# Mutating an antibody Fv against an archaeal DNA-binding protein

The target is the archaeal DNA-binding protein AMDU3_IPLC00004G0212, or possibly one domain of it.

Target sequence: MTDDRELEEIKRKRLADLQNQAAANQAMQDREEIQRKAAEKERQDIVKRFVTPEAYERLTNVKLVRPELVENVENQIIMLAQSGRLNRLITDAEVKSLLARLSEKRETKIERR

Starting Fv, with heavy (HC) and light (LC) chains each numbered sequentially: VH: EVQLEESGPELVRPGTSVKISCKASGYTFTDYDIGWVKQRPGHGFEWIGDIDPEDGGTTNNEKFRGKAILTADTSSSTAYMQLSSLTSEDSAVYFCARIDLSSQSLDYWGQGTSVTVSS VL: DIVLTQAAFSNPVTLGASASISCRSSKSSVDLFGNPLLYWYLQKPGQSPQLLIYQGSKRASGAPDRFSGSGSGTDFTLRISRVEAEDVGVYYCAQNDDSPYTFGGGTKLEIK

Modelled complex:
Amino acid sequence: MTDDRELEEIKRKRLADLQNQAAANQAMQDREEIQRKAAEKERQDIVKRFVTPEAYERLTNVKLVRPELVENVENQIIMLAQSGRLNRLITDAEVKSLLARLSEKRETKIERR
Amino acid sequence: EVQLEESGPELVRPGTSVKISCKASGYTFTDYDIGWVKQRPGHGFEWIGDIDPEDGGTTNNEKFRGKAILTADTSSSTAYMQLSSLTSEDSAVYFCARIDLSSQSLDYWGQGTSVTVSS
Amino acid sequence: DIVLTQAAFSNPVTLGASASISCRSSKSSVDLFGNPLLYWYLQKPGQSPQLLIYQGSKRASGAPDRFSGSGSGTDFTLRISRVEAEDVGVYYCAQNDDSPYTFGGGTKLEIK
Repeated sequence: MTDDRELEEIKRKRLADLQNQAAANQAMQDREEIQRKAAEKERQDIVKRFVTPEAYERLTNVKLVRPELVENVENQIIMLAQSGRLNRLITDAEVKSLLARLSEKRETKIERR
Repeated sequence: EVQLEESGPELVRPGTSVKISCKASGYTFTDYDIGWVKQRPGHGFEWIGDIDPEDGGTTNNEKFRGKAILTADTSSSTAYMQLSSLTSEDSAVYFCARIDLSSQSLDYWGQGTSVTVSS
Repeated sequence: DIVLTQAAFSNPVTLGASASISCRSSKSSVDLFGNPLLYWYLQKPGQSPQLLIYQGSKRASGAPDRFSGSGSGTDFTLRISRVEAEDVGVYYCAQNDDSPYTFGGGTKLEIK
């Protein structure tokens, strides 16, 4: 009786501890995901503020096919904005020019065979 | 050897339409935009607009809204400009030119298409 | 629109001499990196235009090295050293700011 009851309490406590640890791990993962999404949203808010609507649409469309290229272009836009040298909206033509220049550098490296 | 070959001269009546072609060769057609420029005798150049052959997107000079329509056919590497409701003011030489996206320059030009609108 | 002003004629020059052609812009236009958005084209008699200078001072592929561009802000100069007979034609400056491309009225180079 007593031995069976003590064993059952030990099993119940171990199960509760595992459940609490799993819940803590999940809460930590959820918080990290929220922070990651907030950082990406802040990055997009900066980019959107410094380009024309047409330029932003182009970046969004190209990102579906060439996400690494678009990230590089966005990094340059953010750098220009943070340096204080960017005091006007970046036009669609300027975004096309940036995409072309960064794509040419990548293509040159790939052609080495 | 980048080349832009335009269609031949046009002699047309007022109120009609004309479609000028610009066939590109010697490069990957979708890698560069095509611009269109008007030159009248004794006048300078006027930019009409440009087209991105990759997605068909255009940038147009407001002065030519409703006058010029730009299209491209990637399967034939050919850009087109259609001029509508022609008047004597449309008599000119029309050039297509390739746009280098990095420098935004007009680096190669077609030979020009003469359009004469005669009543 | 940005207005580009050129004199209609250069002073006639002798073969082998230097010539200068000026262009004044109504607005200072630069790209994201500070390069002038100003270009020089030559149209020889009966021919299509050809690009000589881009971004104010950079020589286009195929342009002879006797052509040079200089200037900043709103004032630009095309210089031709050792003028040759084949340099006869009309020289146009052009600009490409985020608005439509605009061209100067052209300057005709004449040889004595």

Every structure and binding effect here is computed, not measured.

## HC p.Gln104Phe and LC p.Leu32Trp

Problem: What is this pair's net effect on the starting design's binding?

Solution: A predicted loss. LC Leu32, in CDR-L1, nestles against target Leu80, Ile90, Glu94 and Leu98, while HC Gln104, in CDR-H3, grazes target Ala93. The candidate has no reliable pose. Tryptophan may be too bulky for leucine's niche, but either mutation could be responsible.

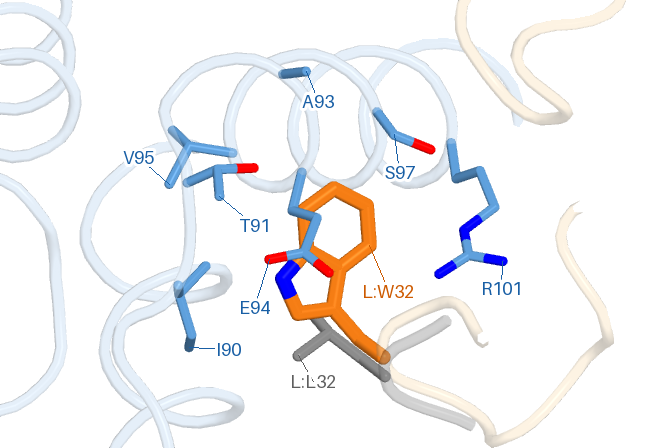
LC p.Leu32Trp overlaid on the earlier pose near target Ile90 and Glu94, with the old side chain gray, the new orange and target residues blue. Throughout, dashed lines are the polar contacts of just the one model drawn; a bond that most other predictions lack is treated as absent in the text.

## HC p.Ser102Tyr, LC p.Asp31Val and LC p.Phe33Met

Problem: Does this candidate bind more tightly or more loosely than the incumbent, still the starting design?

Solution: More loosely, by prediction. HC Ser102 makes a backbone hydrogen bond with target Ser97, LC Phe33 lies against target Leu98 and Arg101, and LC Asp31 has no steady partner. The candidate cannot be placed confidently, perhaps through crowding by tyrosine or loss of the phenyl ring.

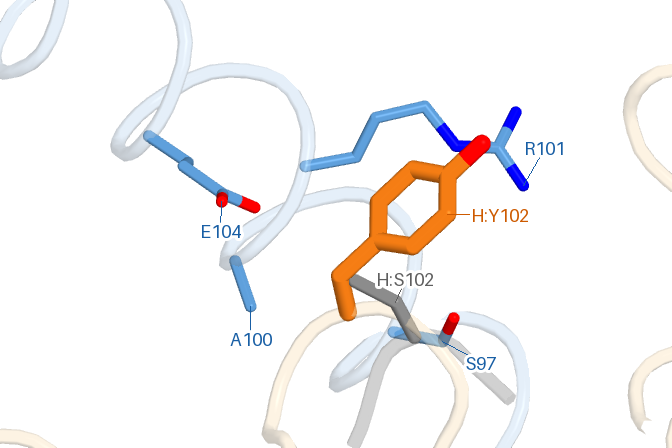
HC p.Ser102Tyr beside target Ser97, Ala100, Arg101 and Glu104.

## LC p.Phe33Ala

Problem: Does alanine leave the target bound more firmly?

Solution: No, less firmly in the model. No convincing pose remains. Alanine's methyl group probably cannot replace the ring covering target Leu98 and Arg101, suggesting that this packing matters.

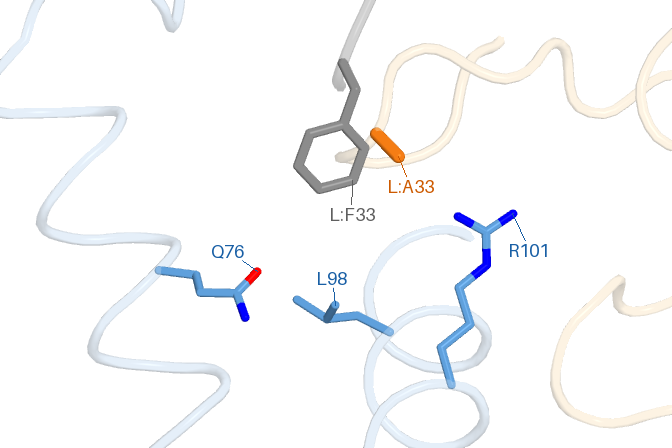
LC p.Phe33Ala beside target Gln76, Leu98 and Arg101.

## HC p.Asp55Leu and LC p.Asp31Trp

Problem: What is the net effect of replacing these aspartates?

Solution: A loss in computed binding. Leucine cannot keep the salt bridge from HC Asp55, in CDR-H2, to target Arg58, and tryptophan adds bulk where LC Asp31 has no stable contact. With the new pose uncertain, either could be at fault.

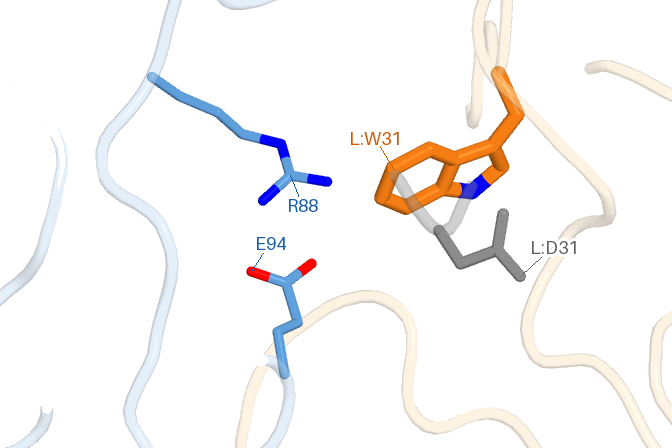
LC p.Asp31Trp overlaid on the earlier pose near target Arg88 and Glu94.

## HC p.Gly57Arg

Problem: Does arginine tighten or loosen binding?

Solution: It tightens predicted binding, and this candidate becomes the incumbent. Glycine at this CDR-H2 position has no lasting contact, whereas arginine forms salt bridges with target Glu57 and Asp92. Reaching those acids apparently outweighs any repulsion from nearby target Arg58.

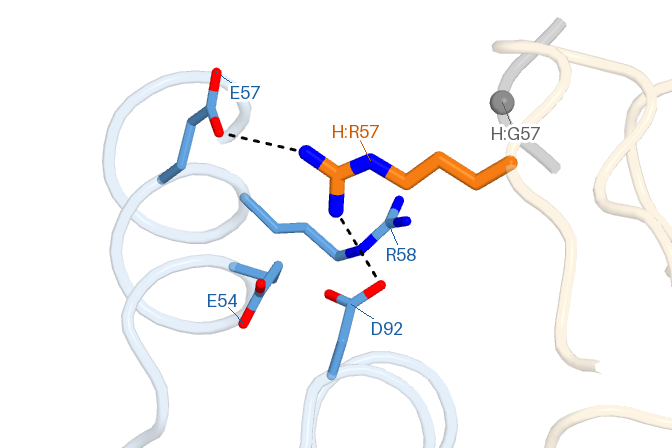
HC p.Gly57Arg among target Glu54, Glu57, Arg58 and Asp92.

## HC p.Leu101His, HC p.Ser102Ala and LC p.Tyr54Leu

Problem: Is the target held more firmly than by the new incumbent?

Solution: Yes, according to the model, and all three mutations carry forward. HC His101, like leucine before it, rests on target Lys96 and makes a backbone hydrogen bond with Ser97. HC Ala102 keeps its backbone bond to target Ser97 but gives up serine's packing on Arg101 and hydrogen bond to Glu104. LC framework position 54 has no steady contact either way. These contacts do not explain the gain.

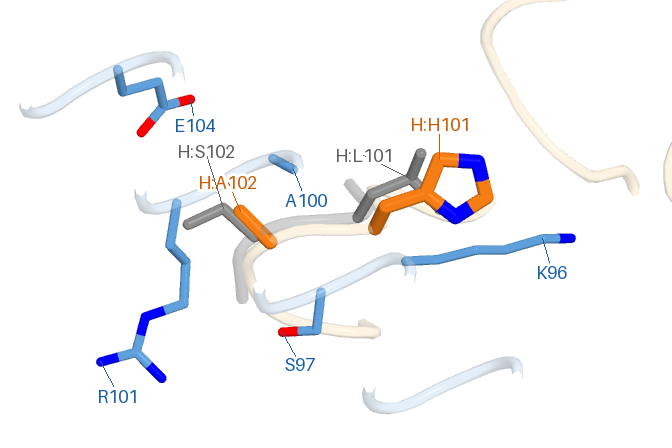
HC p.Leu101His and p.Ser102Ala beside target Lys96, Ser97, Arg101 and Glu104.

## LC p.Leu32Ile and LC p.Phe33Ile

Problem: What is the net effect of two isoleucines in CDR-L1?

Solution: A predicted loss. LC Ile32 retains target Leu80, Ile90 and Leu98 but loses Glu94. LC Ile33 retains target Arg101 but loses Gln76 and Leu98. Elsewhere, LC Asp97 gains a salt bridge to target Arg88, while HC Asp55 loses its bridge to target Arg58. Isoleucine branches close to the backbone, so shape may matter here as well as hydrophobicity.

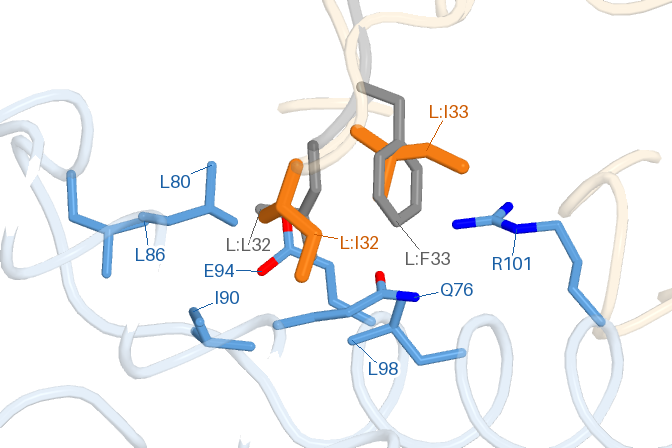
LC p.Leu32Ile and p.Phe33Ile beside target Leu80, Ile90, Leu98 and Arg101.

## HC p.Arg57His and LC p.Leu32Met

Problem: Is this candidate tighter or looser than the incumbent?

Solution: Far looser, by prediction. It has no dependable pose. Shorter and mostly neutral, histidine is unlikely to preserve HC Arg57's packing on target Glu54 or its bridges to Glu57 and Asp92. Flexible methionine may also fit the hydrophobic patch less well than LC Leu32.

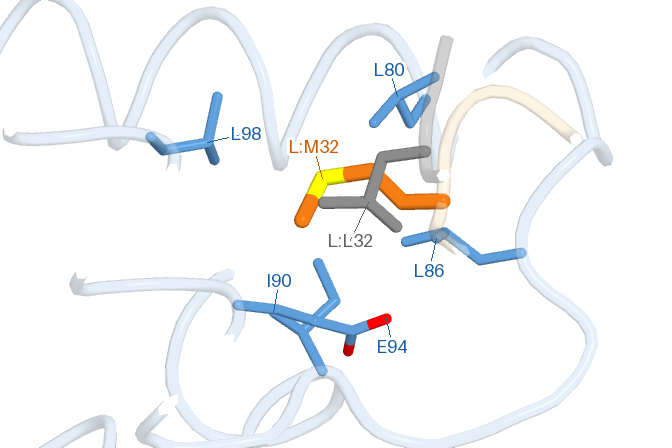
LC p.Leu32Met beside target Leu80, Ile90 and Leu98.

## HC p.Asp33Ile and LC p.Asn35Thr

Problem: Does this pair give a firmer hold?

Solution: No, the computed hold is much weaker. HC Asp33, in CDR-H1, forms a salt bridge with target Lys96, while LC Asn35 only brushes target Arg101. The candidate's placement is unresolved. Removing the acid is a plausible cause, though it is not tested alone.

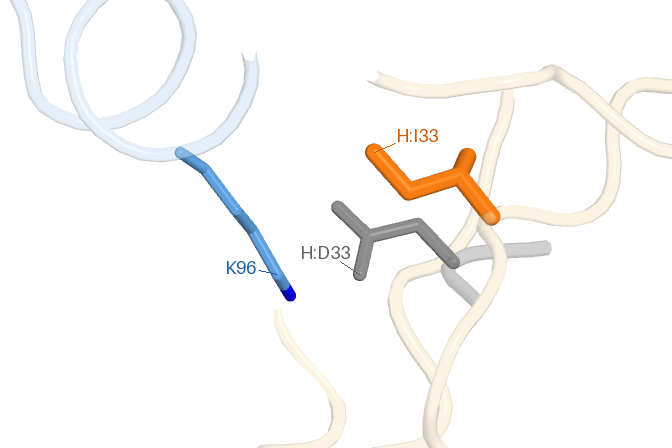
HC p.Asp33Ile beside target Lys96.

## HC p.Asp33Gln and LC p.Leu32Lys

Problem: What do these mutations do to binding overall?

Solution: They bring a large predicted loss. No trustworthy pose emerges. Glutamine is polar but lacks the charge that pairs with target Lys96, and lysine introduces a charge where leucine meets target Leu80, Ile90 and Leu98. Both could hurt.

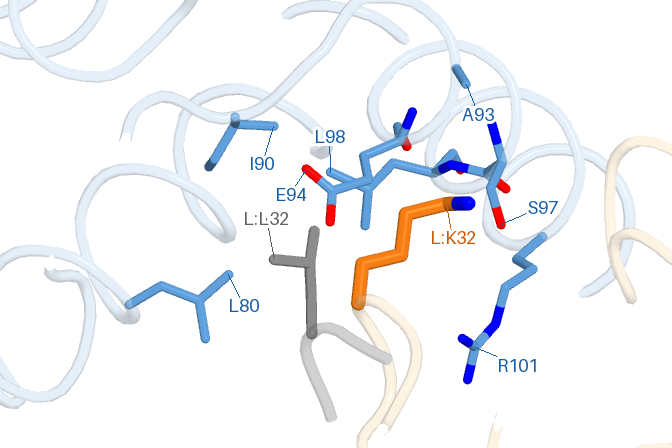
LC p.Leu32Lys overlaid on the earlier pose near target Leu80, Ile90 and Leu98.

## LC p.Phe33Trp

Problem: Does a larger ring bind more tightly or more loosely?

Solution: Neither; modelled binding is about the same, and the incumbent stays. Tryptophan keeps phenylalanine's contacts with target Leu98 and Arg101 but drops Gln76. Either aromatic face seems able to cover this surface.

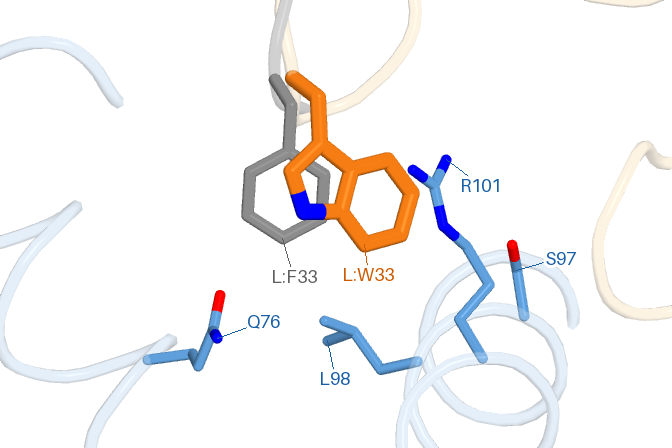
LC p.Phe33Trp beside target Gln76, Leu98 and Arg101.

## HC p.Asp55Ser, LC p.Asp31Asn and LC p.Asp98Asn

Problem: Does neutralizing these aspartates secure the target more firmly?

Solution: No, far less firmly in the prediction. In the incumbent, HC Asp55 bridges to target Arg58, LC Asp31 now bridges to target Arg101, and LC Asp98, in CDR-L3, leans on target Arg88. The candidate lacks a credible pose, possibly because all those arginines lose a negative neighbor at once.

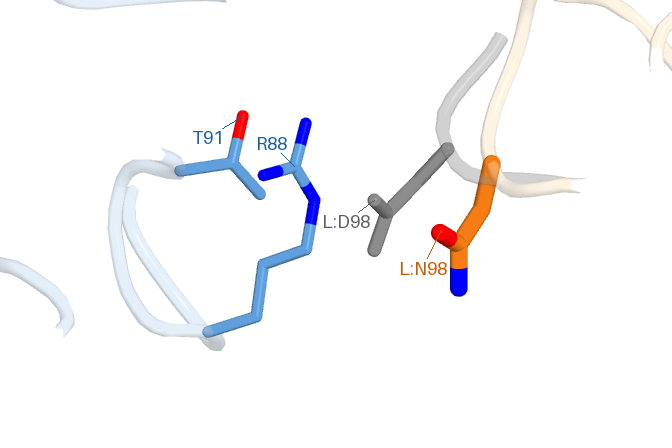
LC p.Asp98Asn overlaid on the earlier pose near target Arg88 and Thr91.

## HC p.Arg57Lys and HC p.Gln104Gly

Problem: What is this pair's net effect?

Solution: Essentially none is predicted, so the incumbent stays. Lysine loses arginine's contacts, including the bridges to target Glu57 and Asp92, and glycine loses a glancing contact with target Ser97. HC Asp55's bridge to target Arg58 also disappears. New packing of HC Ala102 against target Ala100 and Arg101 may compensate, but the contacts do not fully explain the tie.

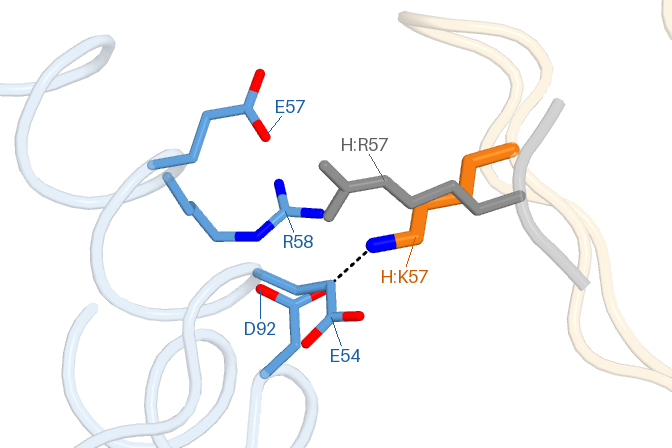
HC p.Arg57Lys among target Glu54, Glu57, Arg58 and Asp92.

## LC p.Leu32Arg

Problem: Is binding tighter or looser with arginine here?

Solution: Much looser, as computed. Leucine's packing against target Leu80, Ile90, Glu94 and Leu98 gives way to an uncertain pose. This lone mutation suggests that the largely hydrophobic patch rejects a long, charged side chain, even with an acid nearby.

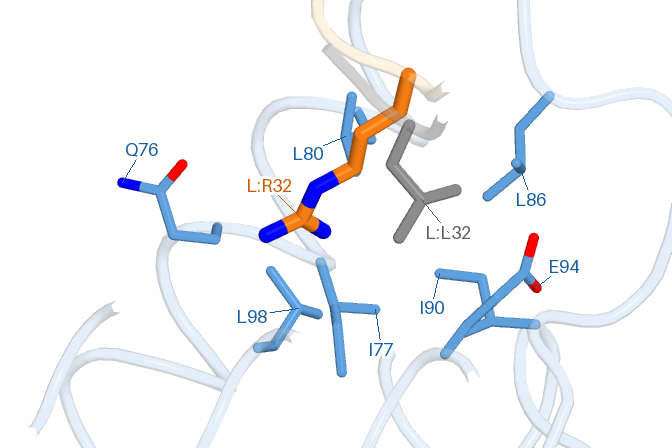
LC p.Leu32Arg overlaid on the earlier pose near target Leu80, Ile90, Glu94 and Leu98.

## HC p.Ser103Asp and LC p.Phe33Trp

Problem: Does this combination hold the target more firmly?

Solution: Yes, by prediction, and it becomes the incumbent. HC Ser103 has no regular partner, whereas aspartate just reaches target Arg101. LC Trp33 again keeps target Leu98 and Arg101 and drops Gln76. HC Arg57 gains a hydrogen bond to target Glu54's backbone, while HC His101 loses its backbone bond with target Ser97. Since tryptophan alone ties, aspartate probably makes the difference, by itself or with the ring, perhaps through charge attraction.

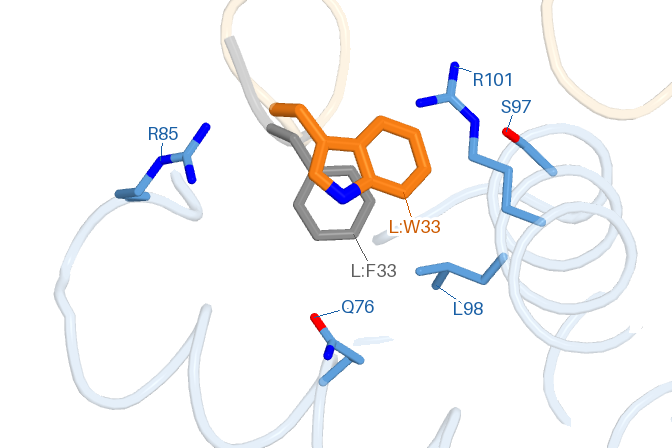
LC p.Phe33Trp beside target Arg85, Leu98 and Arg101.

## LC p.Asn35Asp

Problem: What is the net effect of another acid in CDR-L1?

Solution: Predicted binding hardly changes, and the mutation is not kept. A faint contact with target Arg101 becomes a faint one with Arg113. Without a salt bridge, the added charge seems to contribute little.

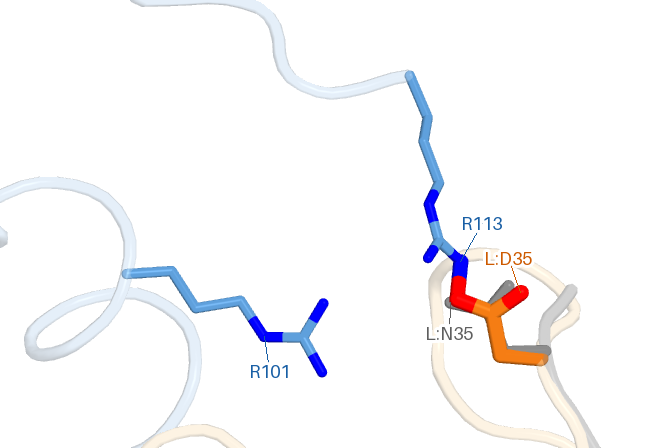
LC p.Asn35Asp near target Arg101 and Arg113.

## HC p.Glu54Ala, HC p.Gln104Arg and LC p.Asn96Ser

Problem: Does this candidate bind more tightly or more loosely than the incumbent?

Solution: More tightly in the model, and all three mutations stay. HC Arg104 settles against target Ala93, which glutamine only skims. HC position 54, in CDR-H2, and LC position 96, in CDR-L3, have no steady contact before or after. Arginine's longer reach may help, but its contribution is not isolated.

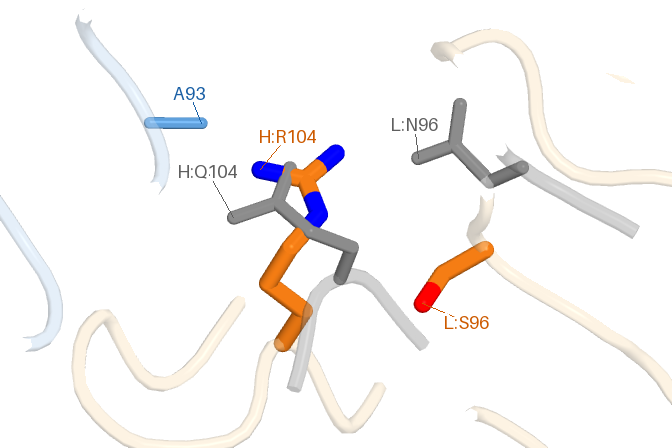
HC p.Gln104Arg and LC p.Asn96Ser with target Ala93.

## What this target wants from a binder

That last candidate is the best overall, with far better predicted binding than the start and a moderately confident interface. Its HC carries p.Glu54Ala, p.Gly57Arg, p.Leu101His, p.Ser102Ala, p.Ser103Asp and p.Gln104Arg, and its LC carries p.Phe33Trp, p.Tyr54Leu and p.Asn96Ser.

Final sequence: VH: EVQLEESGPELVRPGTSVKISCKASGYTFTDYDIGWVKQRPGHGFEWIGDIDPADGRTTNNEKFRGKAILTADTSSSTAYMQLSSLTSEDSAVYFCARIDHADRSLDYWGQGTSVTVSS VL: DIVLTQAAFSNPVTLGASASISCRSSKSSVDLWGNPLLYWYLQKPGQSPQLLILQGSKRASGAPDRFSGSGSGTDFTLRISRVEAEDVGVYYCAQSDDSPYTFGGGTKLEIK

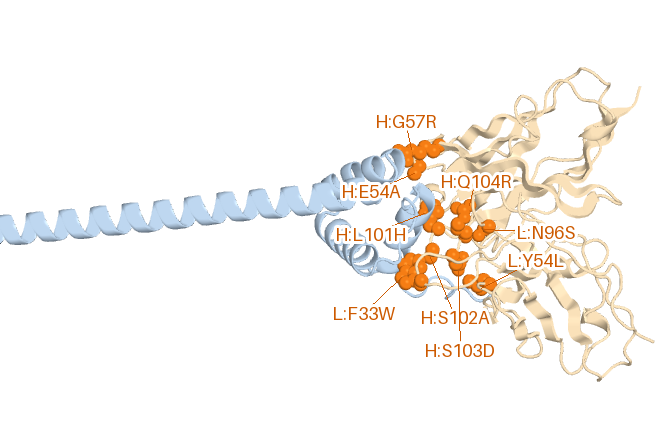
The final complex, with the target pale blue, the binder pale orange and side chains that differ from the start as orange spheres.

The predictions favor matched charges: HC Asp33, Asp52 and Asp55 facing target Lys96 and Arg58, and LC Asp31 facing target Arg101. HC Arg57 improves on glycine and reaches target Glu57 and Asp92, although a lysine-containing candidate ties without those bridges. In CDR-H3, the favored design uses HC His101 and Arg104 to pack against target Lys96 and Ala93, and HC Ala102 for backbone hydrogen bonds.

In CDR-L1, the predictions favor leucine at LC 32 against target Leu80 and Leu98, and an aromatic ring at LC 33 over target Leu98 and Arg101. They argue against putting a positive charge at LC 32, removing the ring at LC 33, or stripping away the acids that face the target's basic residues, though those acids are only ever changed alongside other mutations.